# Fitting a minibinder to Regulator of microtubule dynamics protein 1

Our target is Regulator of microtubule dynamics protein 1 from Apinae, or possibly one domain of it: MLQRAMELNPKEPTLMYMLGTWCYQVADLTWYQRKIASVIFGEPPSSSFEEALKYFETAEEIDPNFYSQNLLMLGKTYLKLNQKELATKYLKMALEYPAKNEDDRDAKQEAHKLLKKF

We start from this 91-residue minibinder: MSRELARRFRSEYDASTRATDEYAEIARTSSDPEVARRALREALRLKYVRAVMLKRFIDAYMRGGSDEELARVWAETRREAFREFDRRFGQ

Predicted structure:
Amino acid sequence: MLQRAMELNPKEPTLMYMLGTWCYQVADLTWYQRKIASVIFGEPPSSSFEEALKYFETAEEIDPNFYSQNLLMLGKTYLKLNQKELATKYLKMALEYPAKNEDDRDAKQEAHKLLKKF
Amino acid sequence: MSRELARRFRSEYDASTRATDEYAEIARTSSDPEVARRALREALRLKYVRAVMLKRFIDAYMRGGSDEELARVWAETRREAFREFDRRFGQ
Repeated sequence: MLQRAMELNPKEPTLMYMLGTWCYQVADLTWYQRKIASVIFGEPPSSSFEEALKYFETAEEIDPNFYSQNLLMLGKTYLKLNQKELATKYLKMALEYPAKNEDDRDAKQEAHKLLKKF
Repeated sequence: MSRELARRFRSEYDASTRATDEYAEIARTSSDPEVARRALREALRLKYVRAVMLKRFIDAYMRGGSDEELARVWAETRREAFREFDRRFGQ
């Protein structure tokens, strides 16, 4: 139902970023978190870091550099996929992004922390 | 956590899931593109909030807490997730 609704509506970078974020959050659930969630709420949905990557990349393709948080999430997703070179590329882009609001400052701070762990 | 509190949280979670499906159906079937776009955004907003609540509430549950603390965490996390979505994506 939601997938069909997405196909019928124009692709927008913000929508792709929203979908990517949801995929990432769901993929990042640990086995133990999923087990407890299933007892309380029923089986949670599944996704993957590969699916999240597709959405974040699509957002960037539609409008390059539209959102520093999307650059950060590209970097974080590549880390989850063990693609350290691509992760470094996007984390540096988020770090160097001119900060004009709280989202930009948050992305810069987190990118800095992640790059220091290298 | 008491069974009664767990049933309340499950009921609220399920209601959000049903609302997501309702908005997705509006987005799929509306002949007005602006109505469809707003419905799609709302469906995604609810999905986002549920995913944030799932992660943050389960973490708090695993750390242990009284029913009162868990109820407070549930309500606070829900408010914060909506606020975060609205800040990042606008209204």

Consider the site. The binder's second helix runs along the target's Met18, Trp22, Gln25 and Ile36. Its first helix reaches both the target's Phe41 and its amino terminus, while its third meets the target's Tyr17, Met18 and Asp103.

Every structure and binding outcome here is computed, not measured. Each round modifies the best design so far, and only improvements carry forward.

## Around the target's amino terminus, Met18 and Trp22

If the binder takes on glycine in place of Leu40, its engagement with the target will likely be preserved. Leucine rests against the target's Met6 and Asn9, whereas glycine only grazes its Leu2 and Met6. That packing seems dispensable, but without a gain, leucine stays.

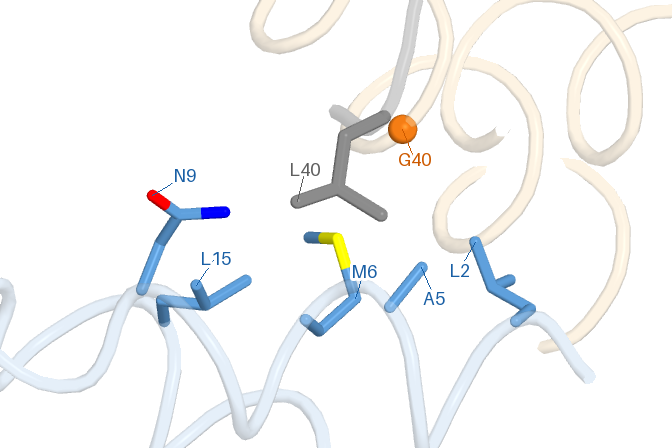
Glycine (orange) in place of Leu40 (gray), with target residues including Leu2, Met6 and Asn9 (blue). Only one of the repeated predictions is pictured each time, with dashes for its possible hydrogen bonds; the text follows the consensus of the predictions, so the two can differ.

Tryptophan in place of Phe85, on the third helix, is predicted to improve binding. Both rings lie against the target's Met18, and the larger one may cover it better. Nearby, binder Arg88 gains a hydrogen bond to target Tyr67. We keep the tryptophan.

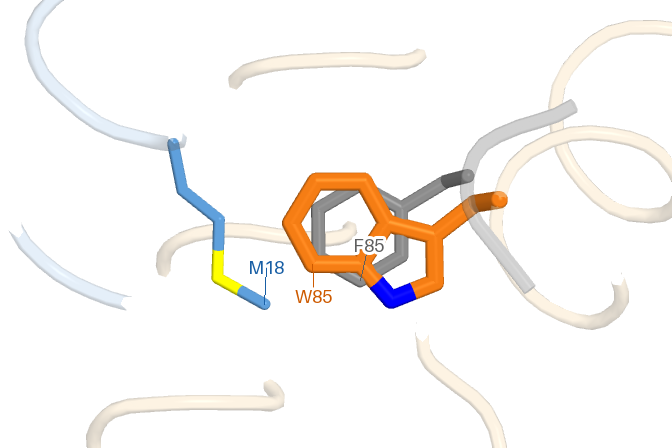
Tryptophan in place of Phe85, beside target Met18.

With valine in place of Ala24, the binder is expected to bind about as tightly. This first-helix position trades the target's Leu2 for its Met1, one hydrophobic partner for another, and alanine remains.

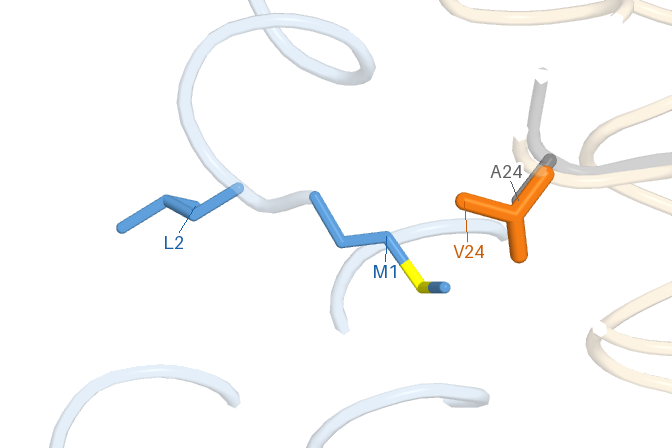
Valine in place of Ala24, with target Met1 and Leu2.

If we put tyrosine in place of Lys47, predicted engagement is severely impaired. Lysine lies along the target's Leu2 and Trp22. A rigid ring may not fit there, but we have no reliable structure of this variant to check.

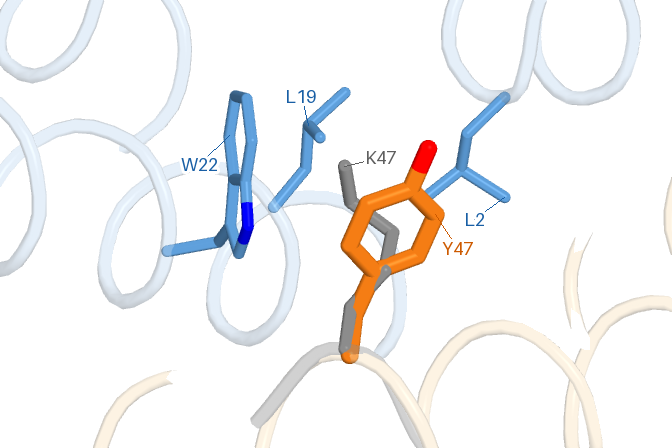
Tyrosine in place of Lys47, with target Leu2, Leu19 and Trp22.

Valine in place of Ala51 improves modelled binding. Alanine hardly reaches the target's Trp22 and Gln25; valine nestles against both and adds its Val26, probably filling spare space. Binder Lys55 also gains a hydrogen bond to target Gln25 and recovers a salt bridge to target Asp28. Valine carries forward.

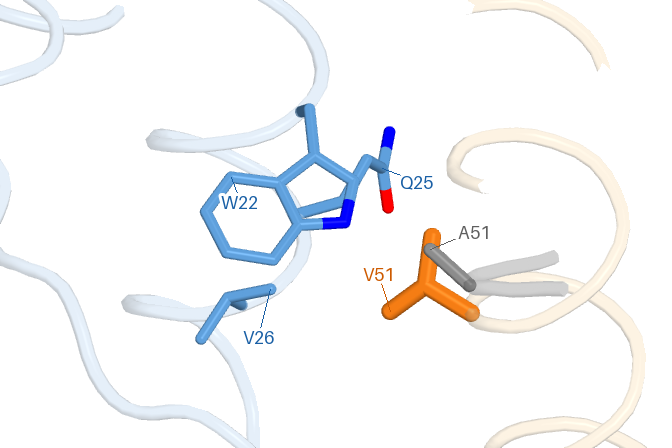
Valine in place of Ala51, with target Trp22, Gln25 and Val26.

## Along the second helix toward the target's Phe41

With phenylalanine in place of Glu25, isoleucine in place of Phe57 and asparagine in place of Asp59, expected affinity is about the same. Each keeps its predecessor's role: a glancing touch on target Met1, packing against target Phe41 and a hydrogen bond to target Gln33, respectively. None is retained.

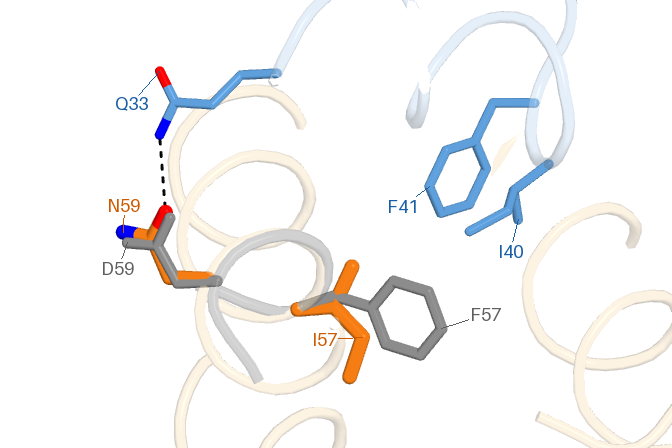
Isoleucine in place of Phe57 and asparagine in place of Asp59, with target Gln33, Ile40 and Phe41.

If the binder takes on tryptophan in place of Lys55, engagement is predicted to suffer greatly. Lysine hydrogen-bonds to the target's Gln25, pairs with its Asp28 and leans on its Leu29. Tryptophan cannot supply the positive charge, and its bulk may interfere too, though no dependable complex emerges to tell us.

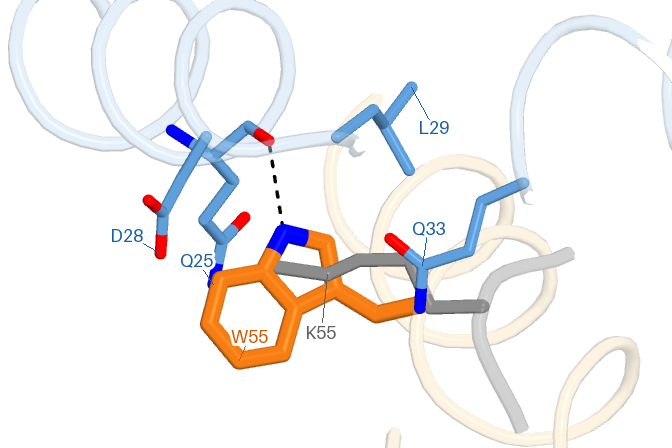
Tryptophan in place of Lys55, with target Gln25, Asp28 and Leu29.

Leucine in place of Lys47 appears to have no effect on computed binding. It meets the same target residues, Leu2 and Trp22, suggesting that lysine contributes its hydrocarbon stretch here more than its charge. Lysine stays.

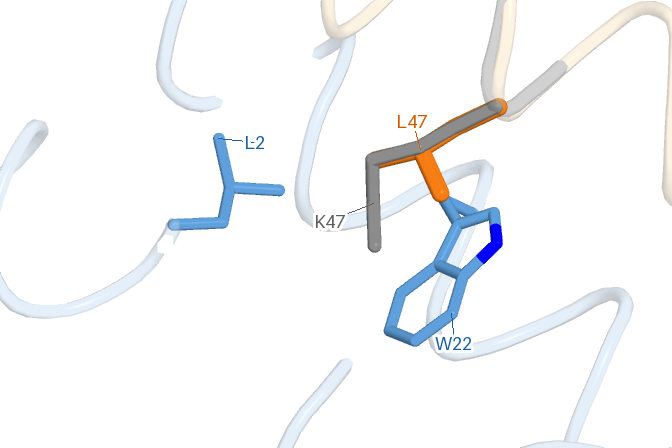
Leucine in place of Lys47, with target Leu2 and Trp22.

With leucine in place of Phe9, the binder is expected to hold on about as tightly. Either side chain reaches the target's Phe41 from the first helix, so a ring seems optional. The best design so far is unchanged.

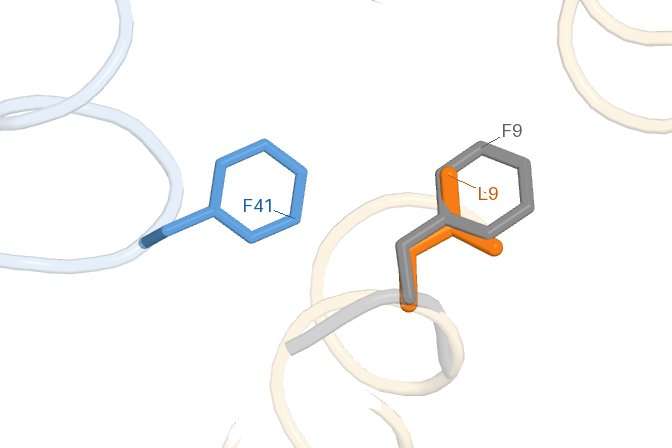
Leucine in place of Phe9, beside target Phe41.

If we combine isoleucine in place of Tyr13, serine in place of Ile58 and phenylalanine in place of Trp85, predicted engagement falls sharply. Position 58 loses target Ala37, binder Phe9 and Phe57 come away from target Phe41, and an earlier gain is undone. Positions 13 and 85 keep their partners, and we cannot blame any single substitution.

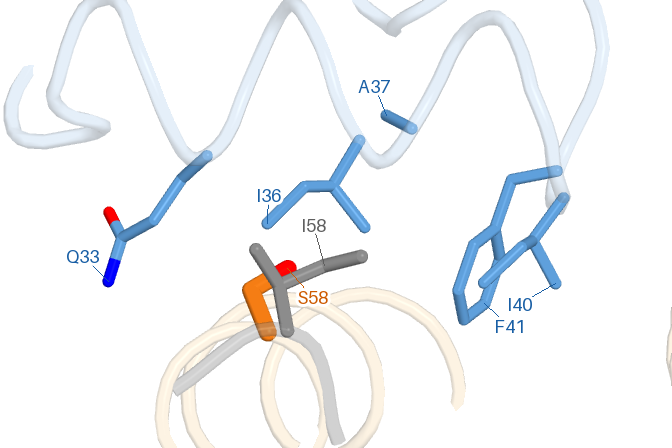
Serine in place of Ile58, with target Gln33, Ile36, Ala37 and Phe41.

Leucine in place of Phe57 leaves modelled binding about level, so it is set aside. Like isoleucine earlier, it still contacts the target's Phe41, suggesting that a smaller hydrophobic group suffices.

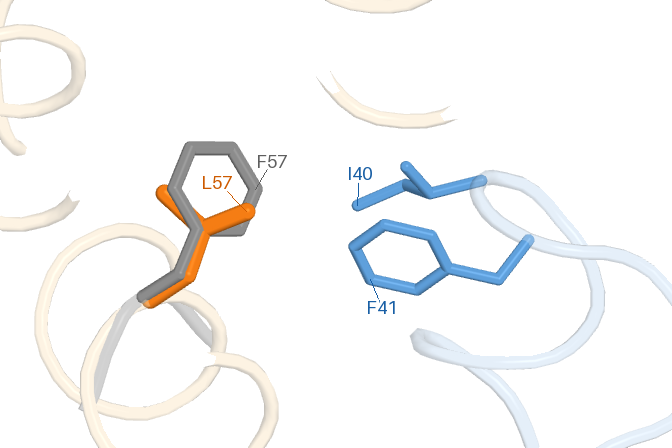
Leucine in place of Phe57, with target Ile40 and Phe41.

## The charged edges

With lysine in place of Arg87, we expect similarly tight binding. Arginine forms salt bridges with the target's Glu102 and Asp103, while lysine merely rests against that glutamate. Those bridges may add little, or new packing elsewhere may compensate. Arginine remains.

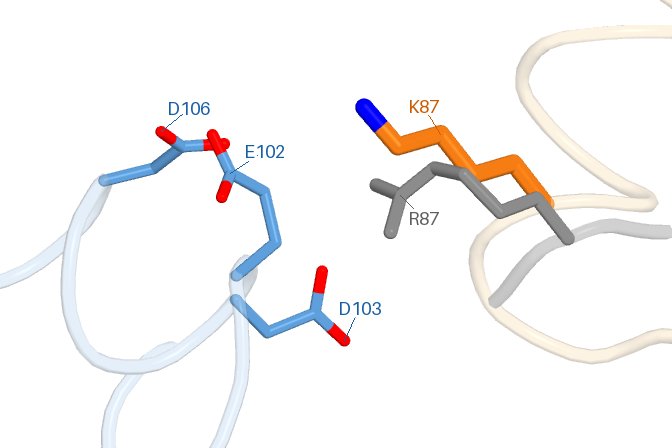
Lysine in place of Arg87, with target Glu102, Asp103 and Asp106.

If the binder takes on phenylalanine in place of Arg28, its computed engagement is greatly impaired. The ring keeps arginine's target partners, Arg4, Ala5 and Leu8, and adds target Met1, so local contacts do not explain the drop. Farther away, binder Arg88 loses target Tyr17, and binder Leu54 loses target Phe41.

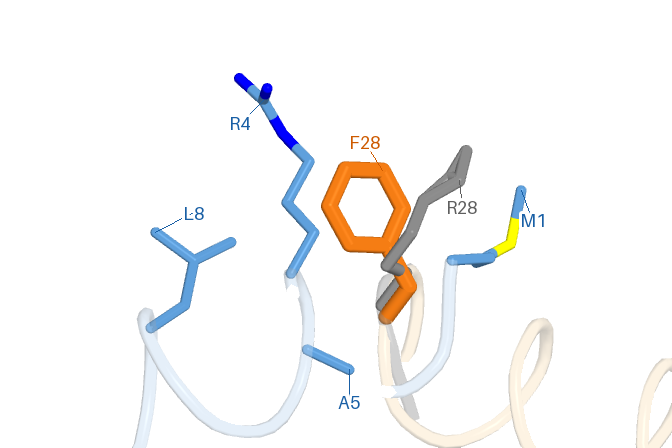
Phenylalanine in place of Arg28, with target Met1, Arg4, Ala5 and Leu8.

## The middle of the interface and its flanks

Together, leucine in place of Phe9, alanine in place of Leu40 and asparagine in place of Tyr48 are predicted to improve binding. Binder Leu9 still meets target Phe41, and binder Ala40 makes little contact. Where tyrosine only brushed the target's Trp22, asparagine sits against it and hydrogen-bonds to the target backbone at Met18 and Trp22. That compact amide plausibly explains the gain, although this round does not isolate it. All three carry forward.

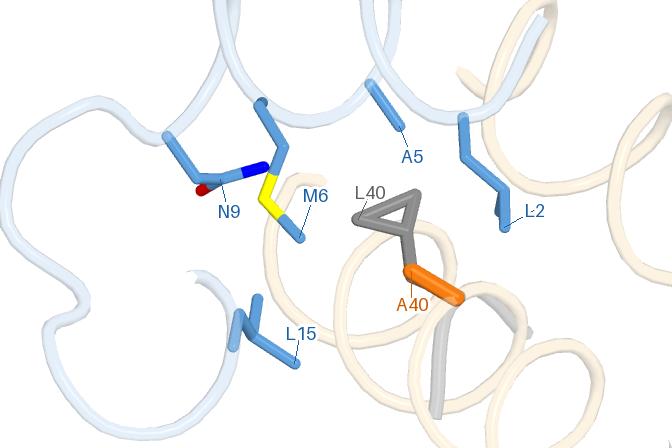
Alanine in place of Leu40, with target Leu2, Ala5 and Met6.

With leucine in place of Ala40, tyrosine in place of Asn48 and alanine in place of Val51, the binder is expected to bind less tightly. Leucine regains the target's Met6 and Asn9, but asparagine's backbone hydrogen bonds and valine's close fit both disappear. This again points to the area around target Trp22.

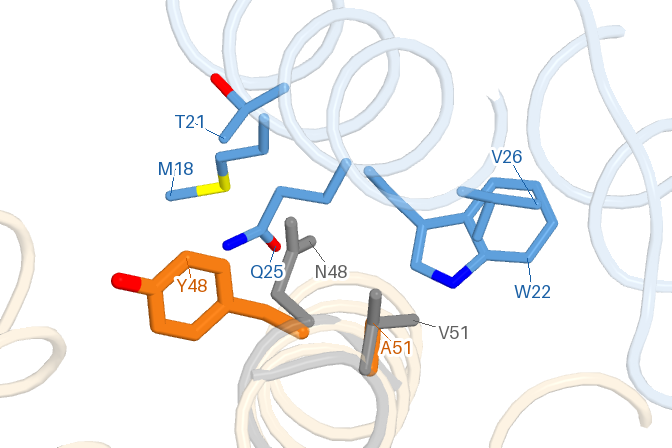
Tyrosine in place of Asn48 and alanine in place of Val51, with target Met18, Trp22 and Gln25.

If we put serine in place of Ile58 alone, predicted engagement is preserved. Serine loses the target's Ala37 but retains its Gln33 and Ile36. It therefore seems unlikely to explain the earlier triple's steep decline by itself, although the surrounding design has since changed. Isoleucine stays.

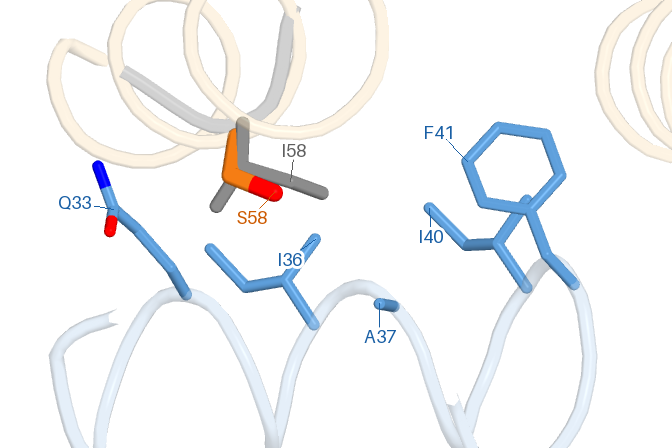
Serine in place of Ile58, with target Gln33, Ile36 and Ala37.

Arginine in place of Tyr61 has no clear effect on modelled binding. Tyrosine lies against the target's Ile36 and Ile40, which arginine only skims, so this packing seems to contribute little. We continue with tyrosine.

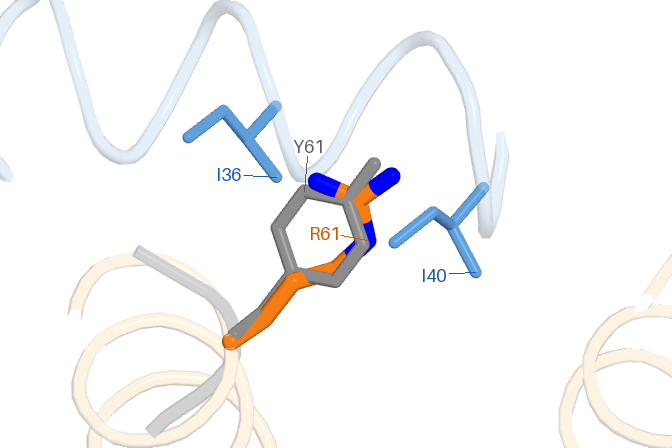
Arginine in place of Tyr61, with target Ile36 and Ile40.

With arginine in place of Tyr13, glutamate in place of Leu44 and phenylalanine in place of Leu54, expected affinity hardly moves. Arginine keeps contact with target Phe41 and adds a hydrogen bond to its backbone. Glutamate holds the target's Met18 and Leu19 but loses its Leu2, while phenylalanine holds its Phe41 but loses its Ala37. Gains and losses may cancel, and none is adopted.

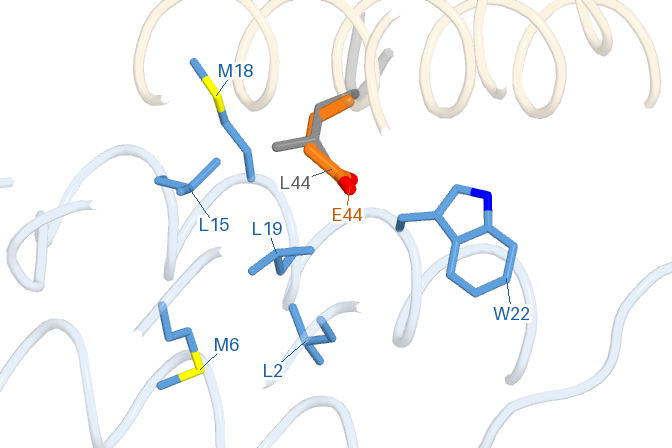
Glutamate in place of Leu44, with target Leu2, Met18 and Leu19.

If the binder takes on isoleucine in place of Tyr13, tyrosine in place of Asn48 and glutamate in place of Met62, engagement is predicted to be much weaker. Isoleucine scarcely reaches target Phe41, tyrosine forfeits asparagine's backbone hydrogen bonds, and glutamate still meets target Tyr32. Both rounds with isoleucine at position 13 fare badly, which is suggestive, but neither tests it alone.

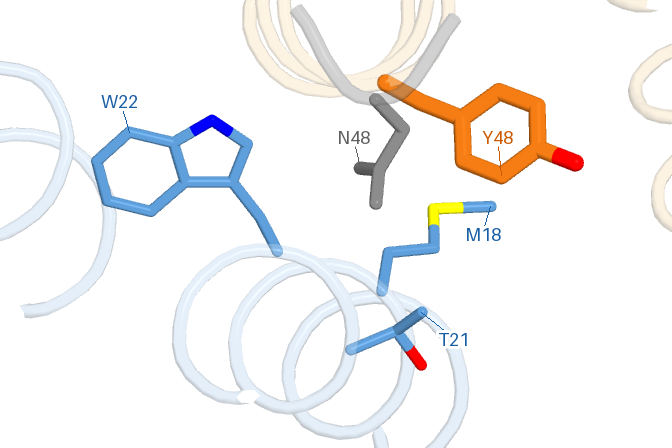
Tyrosine in place of Asn48, with target Met18, Thr21 and Trp22.

## The interface as a whole

The best design overall carries Leu9, Ala40, Asn48, Val51 and Trp85, and is predicted to bind far better than our starting point.

Here is its sequence: MSRELARRLRSEYDASTRATDEYAEIARTSSDPEVARRAAREALRLKNVRVVMLKRFIDAYMRGGSDEELARVWAETRREAFREWDRRFGQ

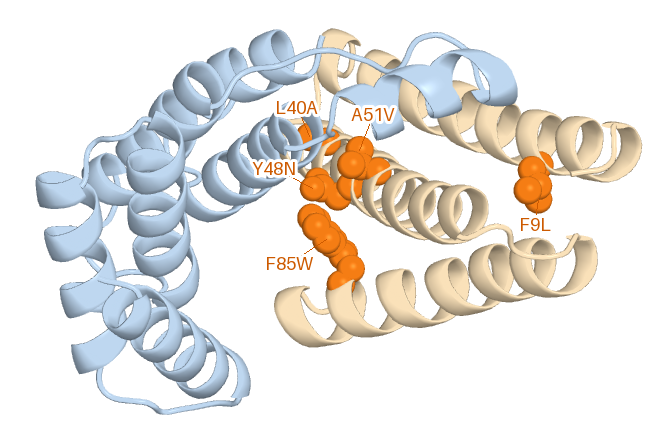
The final complex, with the target pale blue, the binder pale orange and the side chains that differ from the start as orange spheres.

So what does this target want? The predictions favor close hydrophobic packing, with valine at binder position 51 against the target's Trp22, Gln25 and Val26, and tryptophan at 85 against its Met18. Each helps on its own. They also favor asparagine at 48 for reaching the target's backbone, though that evidence comes from combined substitutions.

Beside these, they favor lysine at binder position 55, facing target Asp28, and an aliphatic stretch at 47, whether lysine or leucine. The target's Phe41 seems best kept surrounded: leucine serves at binder position 9 or 57, and tyrosine or perhaps arginine at 13. Binder positions 40, 58, 61 and 87 tolerate the single substitutions tried.

The predictions argue against tyrosine at binder position 47, tryptophan at 55, phenylalanine at 28 and, less certainly, isoleucine at 13. Added bulk helps at some hydrophobic contacts, but every aromatic ring tried in place of a lysine or arginine sharply weakens predicted binding.